Design review of a nanobody against a Fomitopsidaceae DRBM domain-containing protein

Target sequence (possibly one domain of the protein): MANEGTSALNNYLQSTEKANLLSWDESTSGPRHEPTWTCICKIDGNEYGRGTGPTKQLARNAAASVALERLMQVAAASQSEIAAGDDNDVPGE

Starting nanobody, numbered sequentially along the chain: EVQLVESGGGLVQPGGSLRLSCAASDYTLSGRLVGWYRQAPGKGREFVAAILSKGNTLYADSVKGRFTISRDNSKNTVYLQMNSLRAEDTAVYYCAAAEGRRGDLAYWGQGTQVTVSS

Backbone model:
């Protein structure tokens, strides 16, 4: 199976010249023999996605997919603000 | 002048299908980030699907498995195939394209209405 999450995120970040903004926080929990990995995908220091899995790579893939969808939502919001001017119209949740 | 024009919207019964088109003039969509967004009355604009510069595709969880984005470079057109439509898919659908390499969605179409109702 292709590694869709991290591959798509890397494609997006490279094509938008933001690849250097990507960083990861990674940790494990649970029994040492059966750890659960948690990965947090950060863009410019801000959490964009969080995922878990039995391996680091699976957790990264999950986090990257979440991050990429959020990046697409943010892109729409930024465009709205540019087109309409600054108008305190940012959803709280 | 750069223009994006959506078409293919309409009234459809639940479970039905529609294919939306986004045709560009004075702007080449090949190799660009192009996305579909939708806005239902009283709600904010919601991400639906995107095709990335190198061809990877991305979908919102709410449409994954039902919608397919594709690009036909010979027609300078991006499509959204929408299957298994539900009432909650009712919205105005917009296509948007990035300007340059920064990923900003600078160009937006006027939107096409999709209504899923009996």
């Amino acid at each position: 199976m292709a590694n869709e999450g991290t591959s798509a995120l890397n494609n997006y970040l490279q094509s938008t010249e933001k690849a250097n903004l990507l960083s990861w926080d990674e940790s494990t929990s649970g029994p040492r023999h059966e750890p659960t990995w948690t990965c947090i995908c950060k863009i410019d220091g801000n959490e964009y996605g969080r995922g878990t899995g039995p391996t680091k790579q699976l957790a990264r893939n999950a986090a990257a997919s979440v991050a990429l969808e959020r990046l697409m939502q943010v892109a729409a919001a930024s465009q709205s603000e540019i087109a309409a001017g600054d108008d305190n119209d940012v959803p709280g949740e | 002048e750069v223009q994006l024009v959506e078409s293919g919207g309409g009234l459809v019964q639940p479970g039905g299908s529609l294919r939306l088109s986004c045709a560009a003039s004075d702007y080449t969509l090949s190799g660009r980030l192009v996305g579909w967004y939708r806005q239902a009355p009283g709600k904010g604009r919601e991400f639906v699907a995107a095709i990335l510069s190198k061809g990877n595709t991305l979908y919102a969880d709410s449409v994954k498995g039902r919608f397919t984005i594709s690009r036909d470079n010979s027609k300078n057109t991006v499509y959204l195939q929408m299957n298994s439509l539900r009432a909650e898919d009712t919205a105005v659908y917009y296509c948007a394209a990035a300007e340059g390499r920064r990923g900003d969605l600078a160009y937006w179409g006027q939107g096409t209405q999709v209504t899923v109702s009996s």

All structures and binding changes described here were predicted by computation, and none was measured.

1. The first candidate carried L105→M in CDR3, where leucine rested against target A75 and its backbone hydrogen-bonded to target Q79. The predicted effect was stronger binding, making this the current lead. Methionine kept the A75 contact and traded the Q79 bond for a backbone-to-backbone bond with A75. Binder R101 gained a salt bridge to target E17, and binder G103 a backbone bond to target Y12. The unbranched side chain probably let the loop settle better.

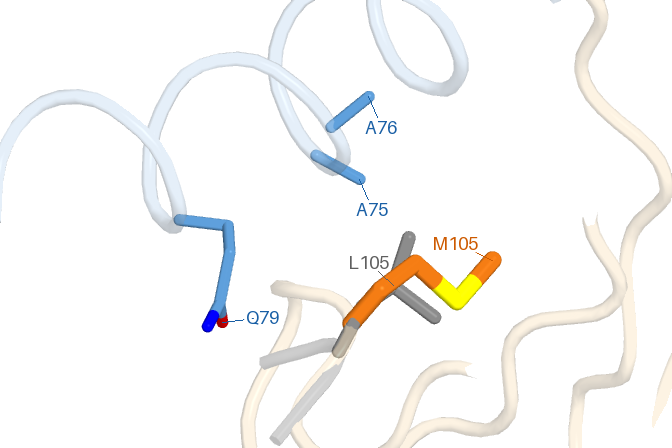
L105→M near target A75, A76 and Q79, with the old side chain gray, the new one orange and target residues blue. Throughout, dashed lines are the polar contacts of just the one model drawn; the text follows the consensus of the predictions, so the two can differ.

2. G103→N replaced the CDR3 glycine bonded to target Y12. The substitution was a predicted loss for binding and was dropped. Asparagine found no lasting contact, although binder F47 came against target Q73. The loop may need the backbone freedom of glycine here.

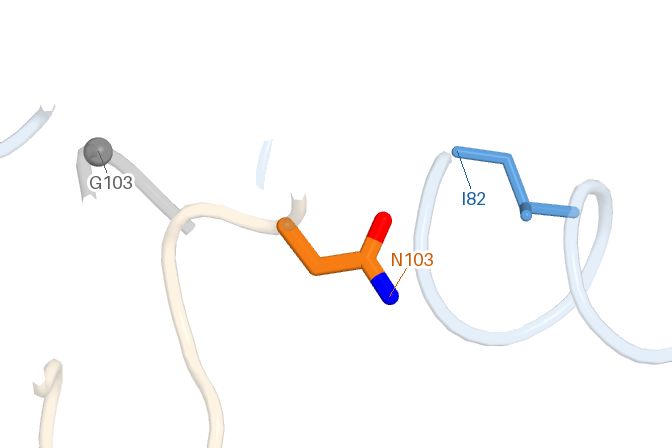
G103→N with target I82, the old binder laid onto the new pose.

3. L58→F changed a CDR2 leucine lying against target L68 and M72. With it applied, predicted binding rose sharply, and this candidate became the current lead. Phenylalanine kept those contacts and reached target A8, S65 and E69, suggesting that the broad ring covered a hydrophobic patch leucine had only partly filled. Binder D104 gained a hydrogen bond to target S78, while binder F47 and N56 left target E69 and A8, respectively.

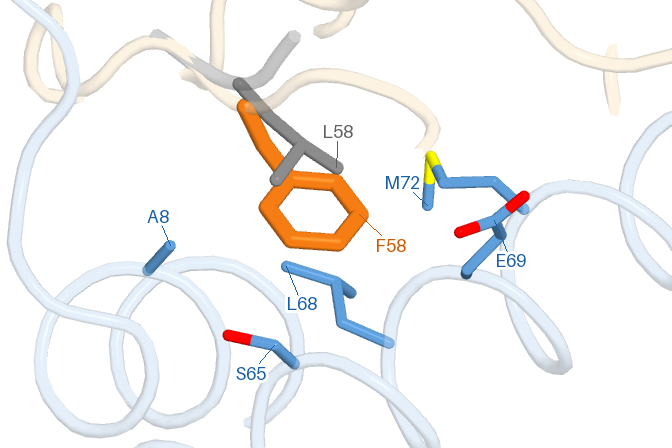
L58→F among target A8, S65, L68, E69 and M72.

4. R102→I altered a CDR3 arginine that only grazed target T16. The predicted effect was weaker binding, so the current lead stood. Isoleucine also grazed T16, but binder G103 and D104 lost their bonds to target Y12 and S78. Branching close to the backbone may have distorted the loop.

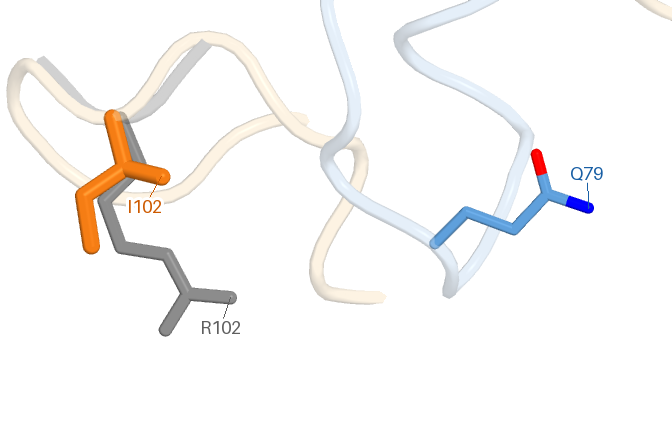
R102→I near target Q79.

5. R102→S put serine in place of the same arginine at the edge of target T16. It was predicted to be roughly binding-neutral and was not kept. The faint contact remained, while binder S53 lost a backbone bond to target N11. Arginine's charge seemed dispensable, pointing to isoleucine's shape or hydrophobicity as the earlier problem.

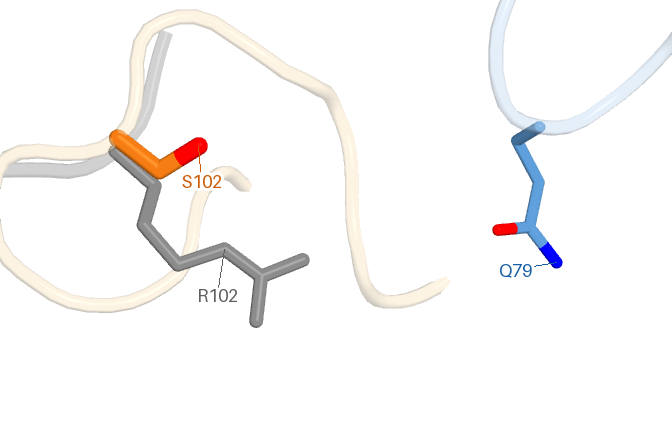
R102→S near target Q79.

6. D104→P removed the CDR3 aspartate hydrogen-bonded to target S78. With proline there, predicted binding fell steeply, and the candidate was dropped. The complex could not be modelled reliably, so any explanation is tentative. Proline cannot make that side-chain bond, and its rigid ring may have been incompatible with the loop's shape.

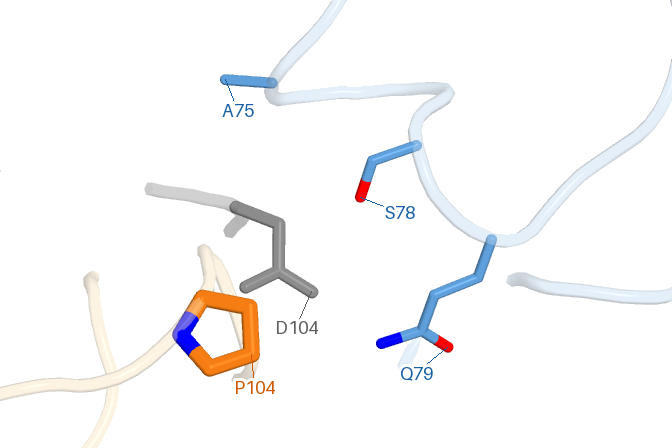
D104→P near target A75, S78 and Q79, the variant laid onto the earlier design's pose.

7. A50→R enlarged a CDR2 alanine in light contact with target M72. The predicted effect was much weaker binding, and the current lead was retained. No trustworthy binding arrangement emerged. A long, charged side chain plausibly had no room in the hydrophobic cluster around M72.

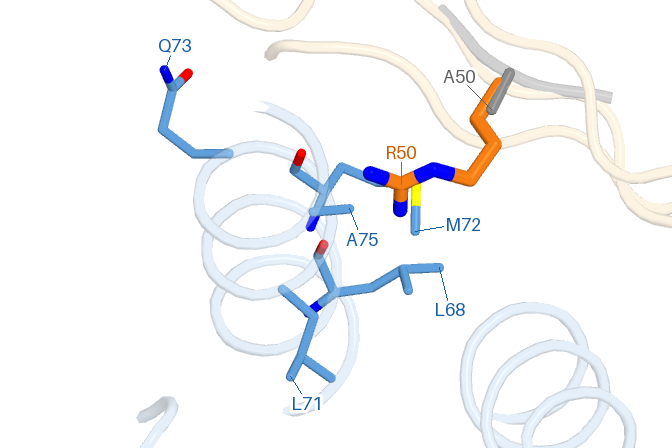
A50→R near target L68, L71, M72, Q73 and A75, the variant laid onto the earlier design's pose.

8. G55→I replaced a CDR2 glycine that brushed target N11. This was a large predicted loss for binding and was discarded. The nanobody moved, and isoleucine's backbone bonded to target N3. Binder L52 left target A8 and N11, and binder S53 lost its backbone bond to N11. Binder F47 and F58 reached target E69 and Y12, respectively, apparently without compensating. The CDR2 turn probably relied on glycine's flexibility.

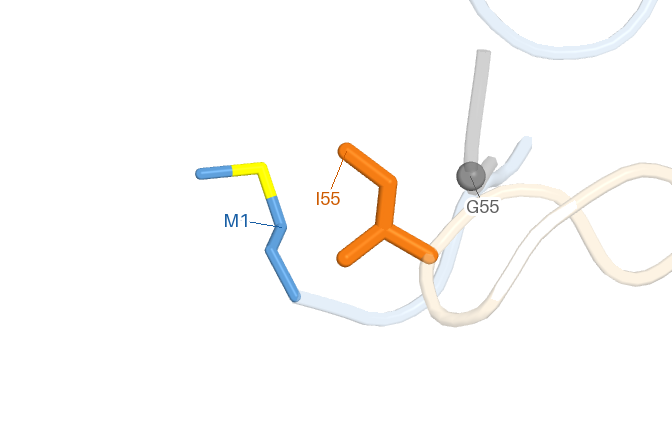
G55→I near target M1.

9. R101→S removed the CDR3 arginine that lay against target E17 and formed a salt bridge with it. Predicted binding stayed about flat, leaving the current lead in place. Serine still touched E17, without the charge pairing, and binder S53 lost its backbone bond to target N11. The salt bridge seemed worth little, as is common where water competes for the charges.

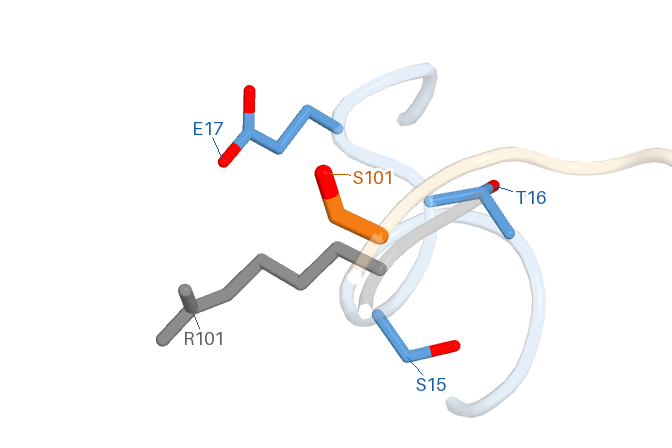
R101→S near target S15, T16 and E17.

10. Y107→Q changed a CDR3 tyrosine with no persistent target contact. The computed effect was weaker binding, so it was not adopted. Glutamine found no partner either. Binder W108 came against target Q79, while binder G103 lost its bond to target Y12. Direct contacts did not explain the result, though tyrosine may have braced the loop.

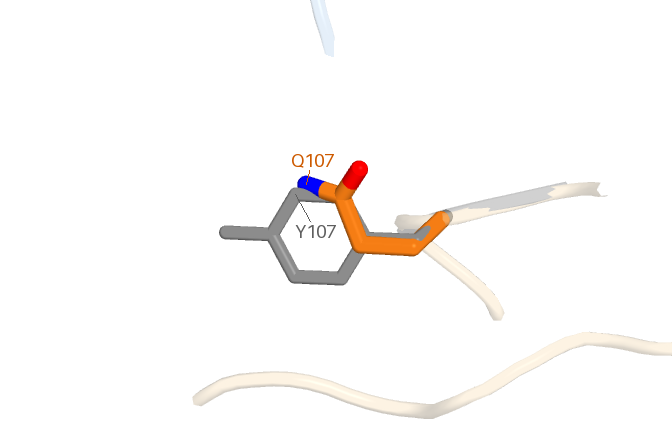
Y107→Q, the old binder laid onto the new pose, with no target residue close enough to draw.

11. R101→M again replaced the arginine paired with target E17. It was about binding-neutral in the prediction and was not carried forward. Methionine touched E17, and binder S53 exchanged its backbone bond to target N11 for a hydrogen bond to target S15. As with serine, the positive charge appeared unnecessary.

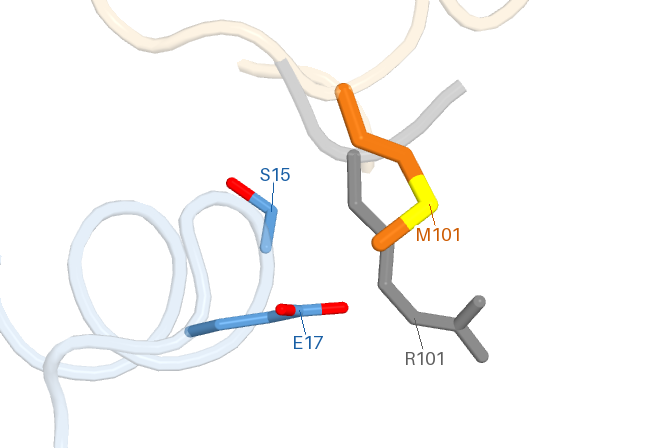
R101→M near target S15 and E17.

12. S53→H changed a CDR2 serine whose backbone and side chain hydrogen-bonded to target N11. With histidine there, predicted binding went up, and the candidate became the current lead. The nanobody repositioned, setting the ring against target Y12 and S15. The N11 bonds disappeared, as did contacts from binder L33, L52 and R101 to target Y12, N11 and E17, respectively. Ring packing against Y12 may have outweighed these losses.

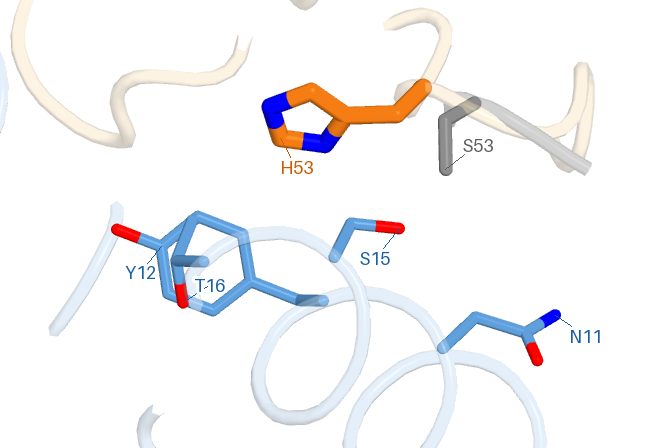
S53→H near target N11, Y12, S15 and T16.

13. M105→L reverted the CDR3 methionine that touched target A75 and shared a backbone bond with it. The predicted effect was weaker binding, so methionine stayed. Leucine contacted target A75 and A76, and its backbone returned to target Q79. Binder L33 left target M72, and binder H53 left target Y12. As in the first candidate, methionine seemed to seat the wider interface better.

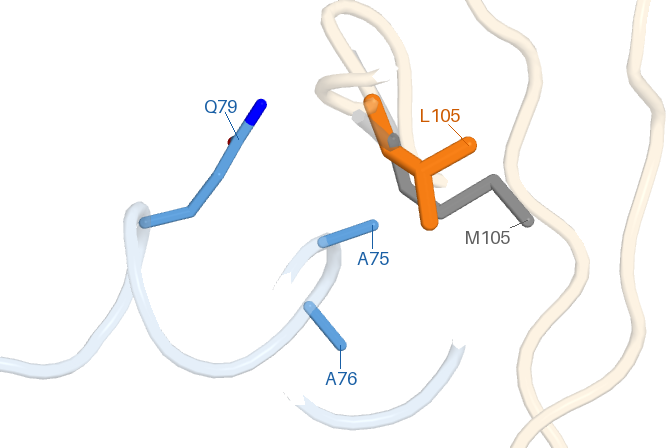
M105→L near target A75, A76 and Q79.

14. G103→N was tried on the current lead, where the CDR3 glycine still bonded to target Y12. It was a predicted loss for binding and was dropped. This time asparagine kept the bond and touched target T16 and K18, while binder L52 reached Y12. These contacts did not explain the decline, but both asparagine candidates fitted a backbone preference for glycine.

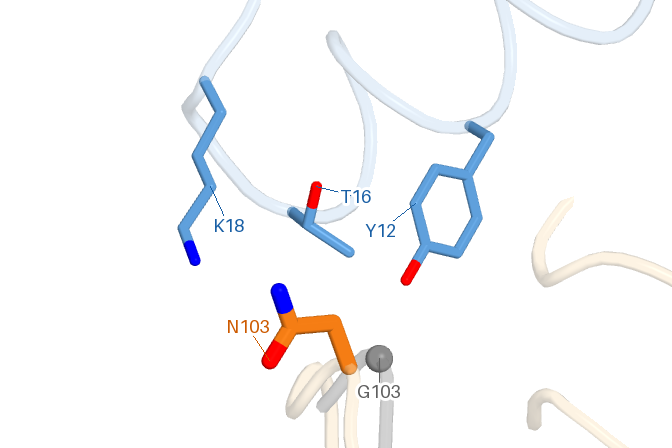
G103→N near target Y12, T16 and K18.

15. H53→R replaced the CDR2 histidine lying against target Y12 and S15. With arginine there, predicted binding went down, so histidine stayed. The binder shifted and arginine retained only S15. Binder K54 lost a hydrogen bond to target Q14, while binder L33, L52 and N56 gained contacts with target Y12, N11 and S7, respectively. A compact ring apparently suited Y12 better than either serine or a long, charged chain.

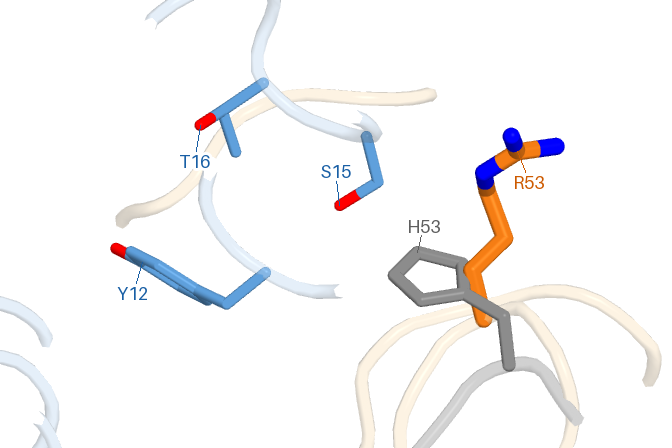
H53→R near target Y12, S15 and T16.

16. K54→Q changed a CDR2 lysine that touched target N11 and hydrogen-bonded to target Q14. Binding was predicted to be neither clearly stronger nor weaker, and the current lead stood. Glutamine only skimmed target N11 and S15, suggesting that lysine's contacts contributed little.

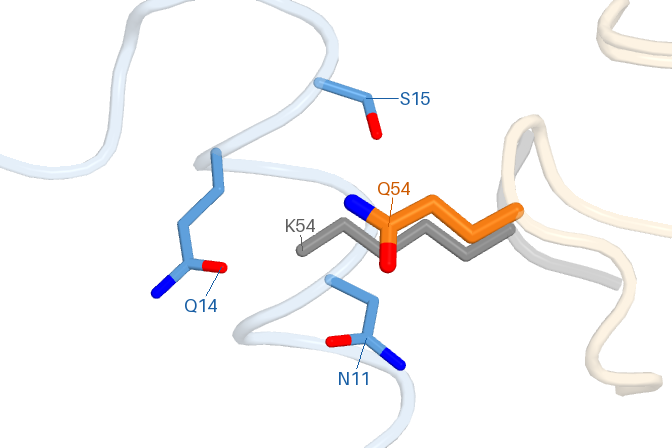
K54→Q near target N11, Q14 and S15.

The best design was candidate 12, combining L105→M, L58→F and S53→H. It had a confidently modelled interface and was predicted to bind far better than the starting nanobody.

Final sequence: EVQLVESGGGLVQPGGSLRLSCAASDYTLSGRLVGWYRQAPGKGREFVAAILHKGNTFYADSVKGRFTISRDNSKNTVYLQMNSLRAEDTAVYYCAAAEGRRGDMAYWGQGTQVTVSS

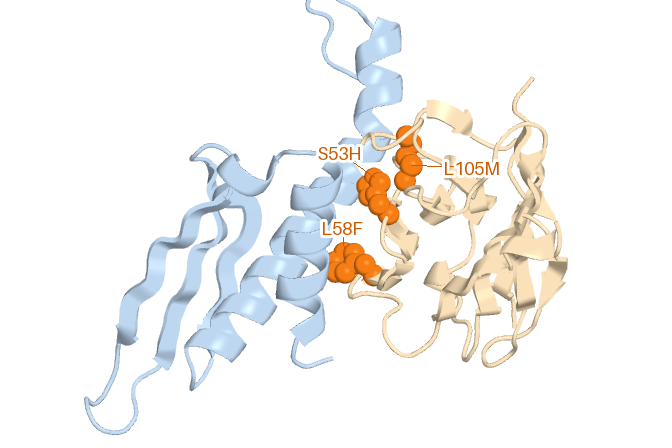
The whole final complex, with the target pale blue, the binder pale orange and side chains that differ from the start as orange spheres.

The predictions favored hydrophobic coverage of the target helix bearing L68 and M72. Binder L33, Y37, F47 and F58 surrounded target M72, with the aromatic ring at binder position 58 giving the largest predicted gain. Unbranched methionine was preferred to leucine at binder position 105, beside target A75, and histidine was the best residue tried at binder position 53, against target Y12 and S15. Binder Y37, R45, F47 and D61 added hydrogen bonds to target M72, Q73 and E69, and binder W108 covered target A76, though these framework positions were never varied.

The predictions also favored keeping binder G55, G103, D104 and Y107, probably in part for loop shape, and the small A50 next to target M72. The substitutions to avoid were arginine at binder position 50 or 53, isoleucine at 55 or 102, asparagine at 103, proline at 104 and glutamine at 107. The positive charges at binder positions 54, 101 and 102 could each be removed with little predicted effect, so fit and backbone geometry appeared to matter more than these peripheral charges.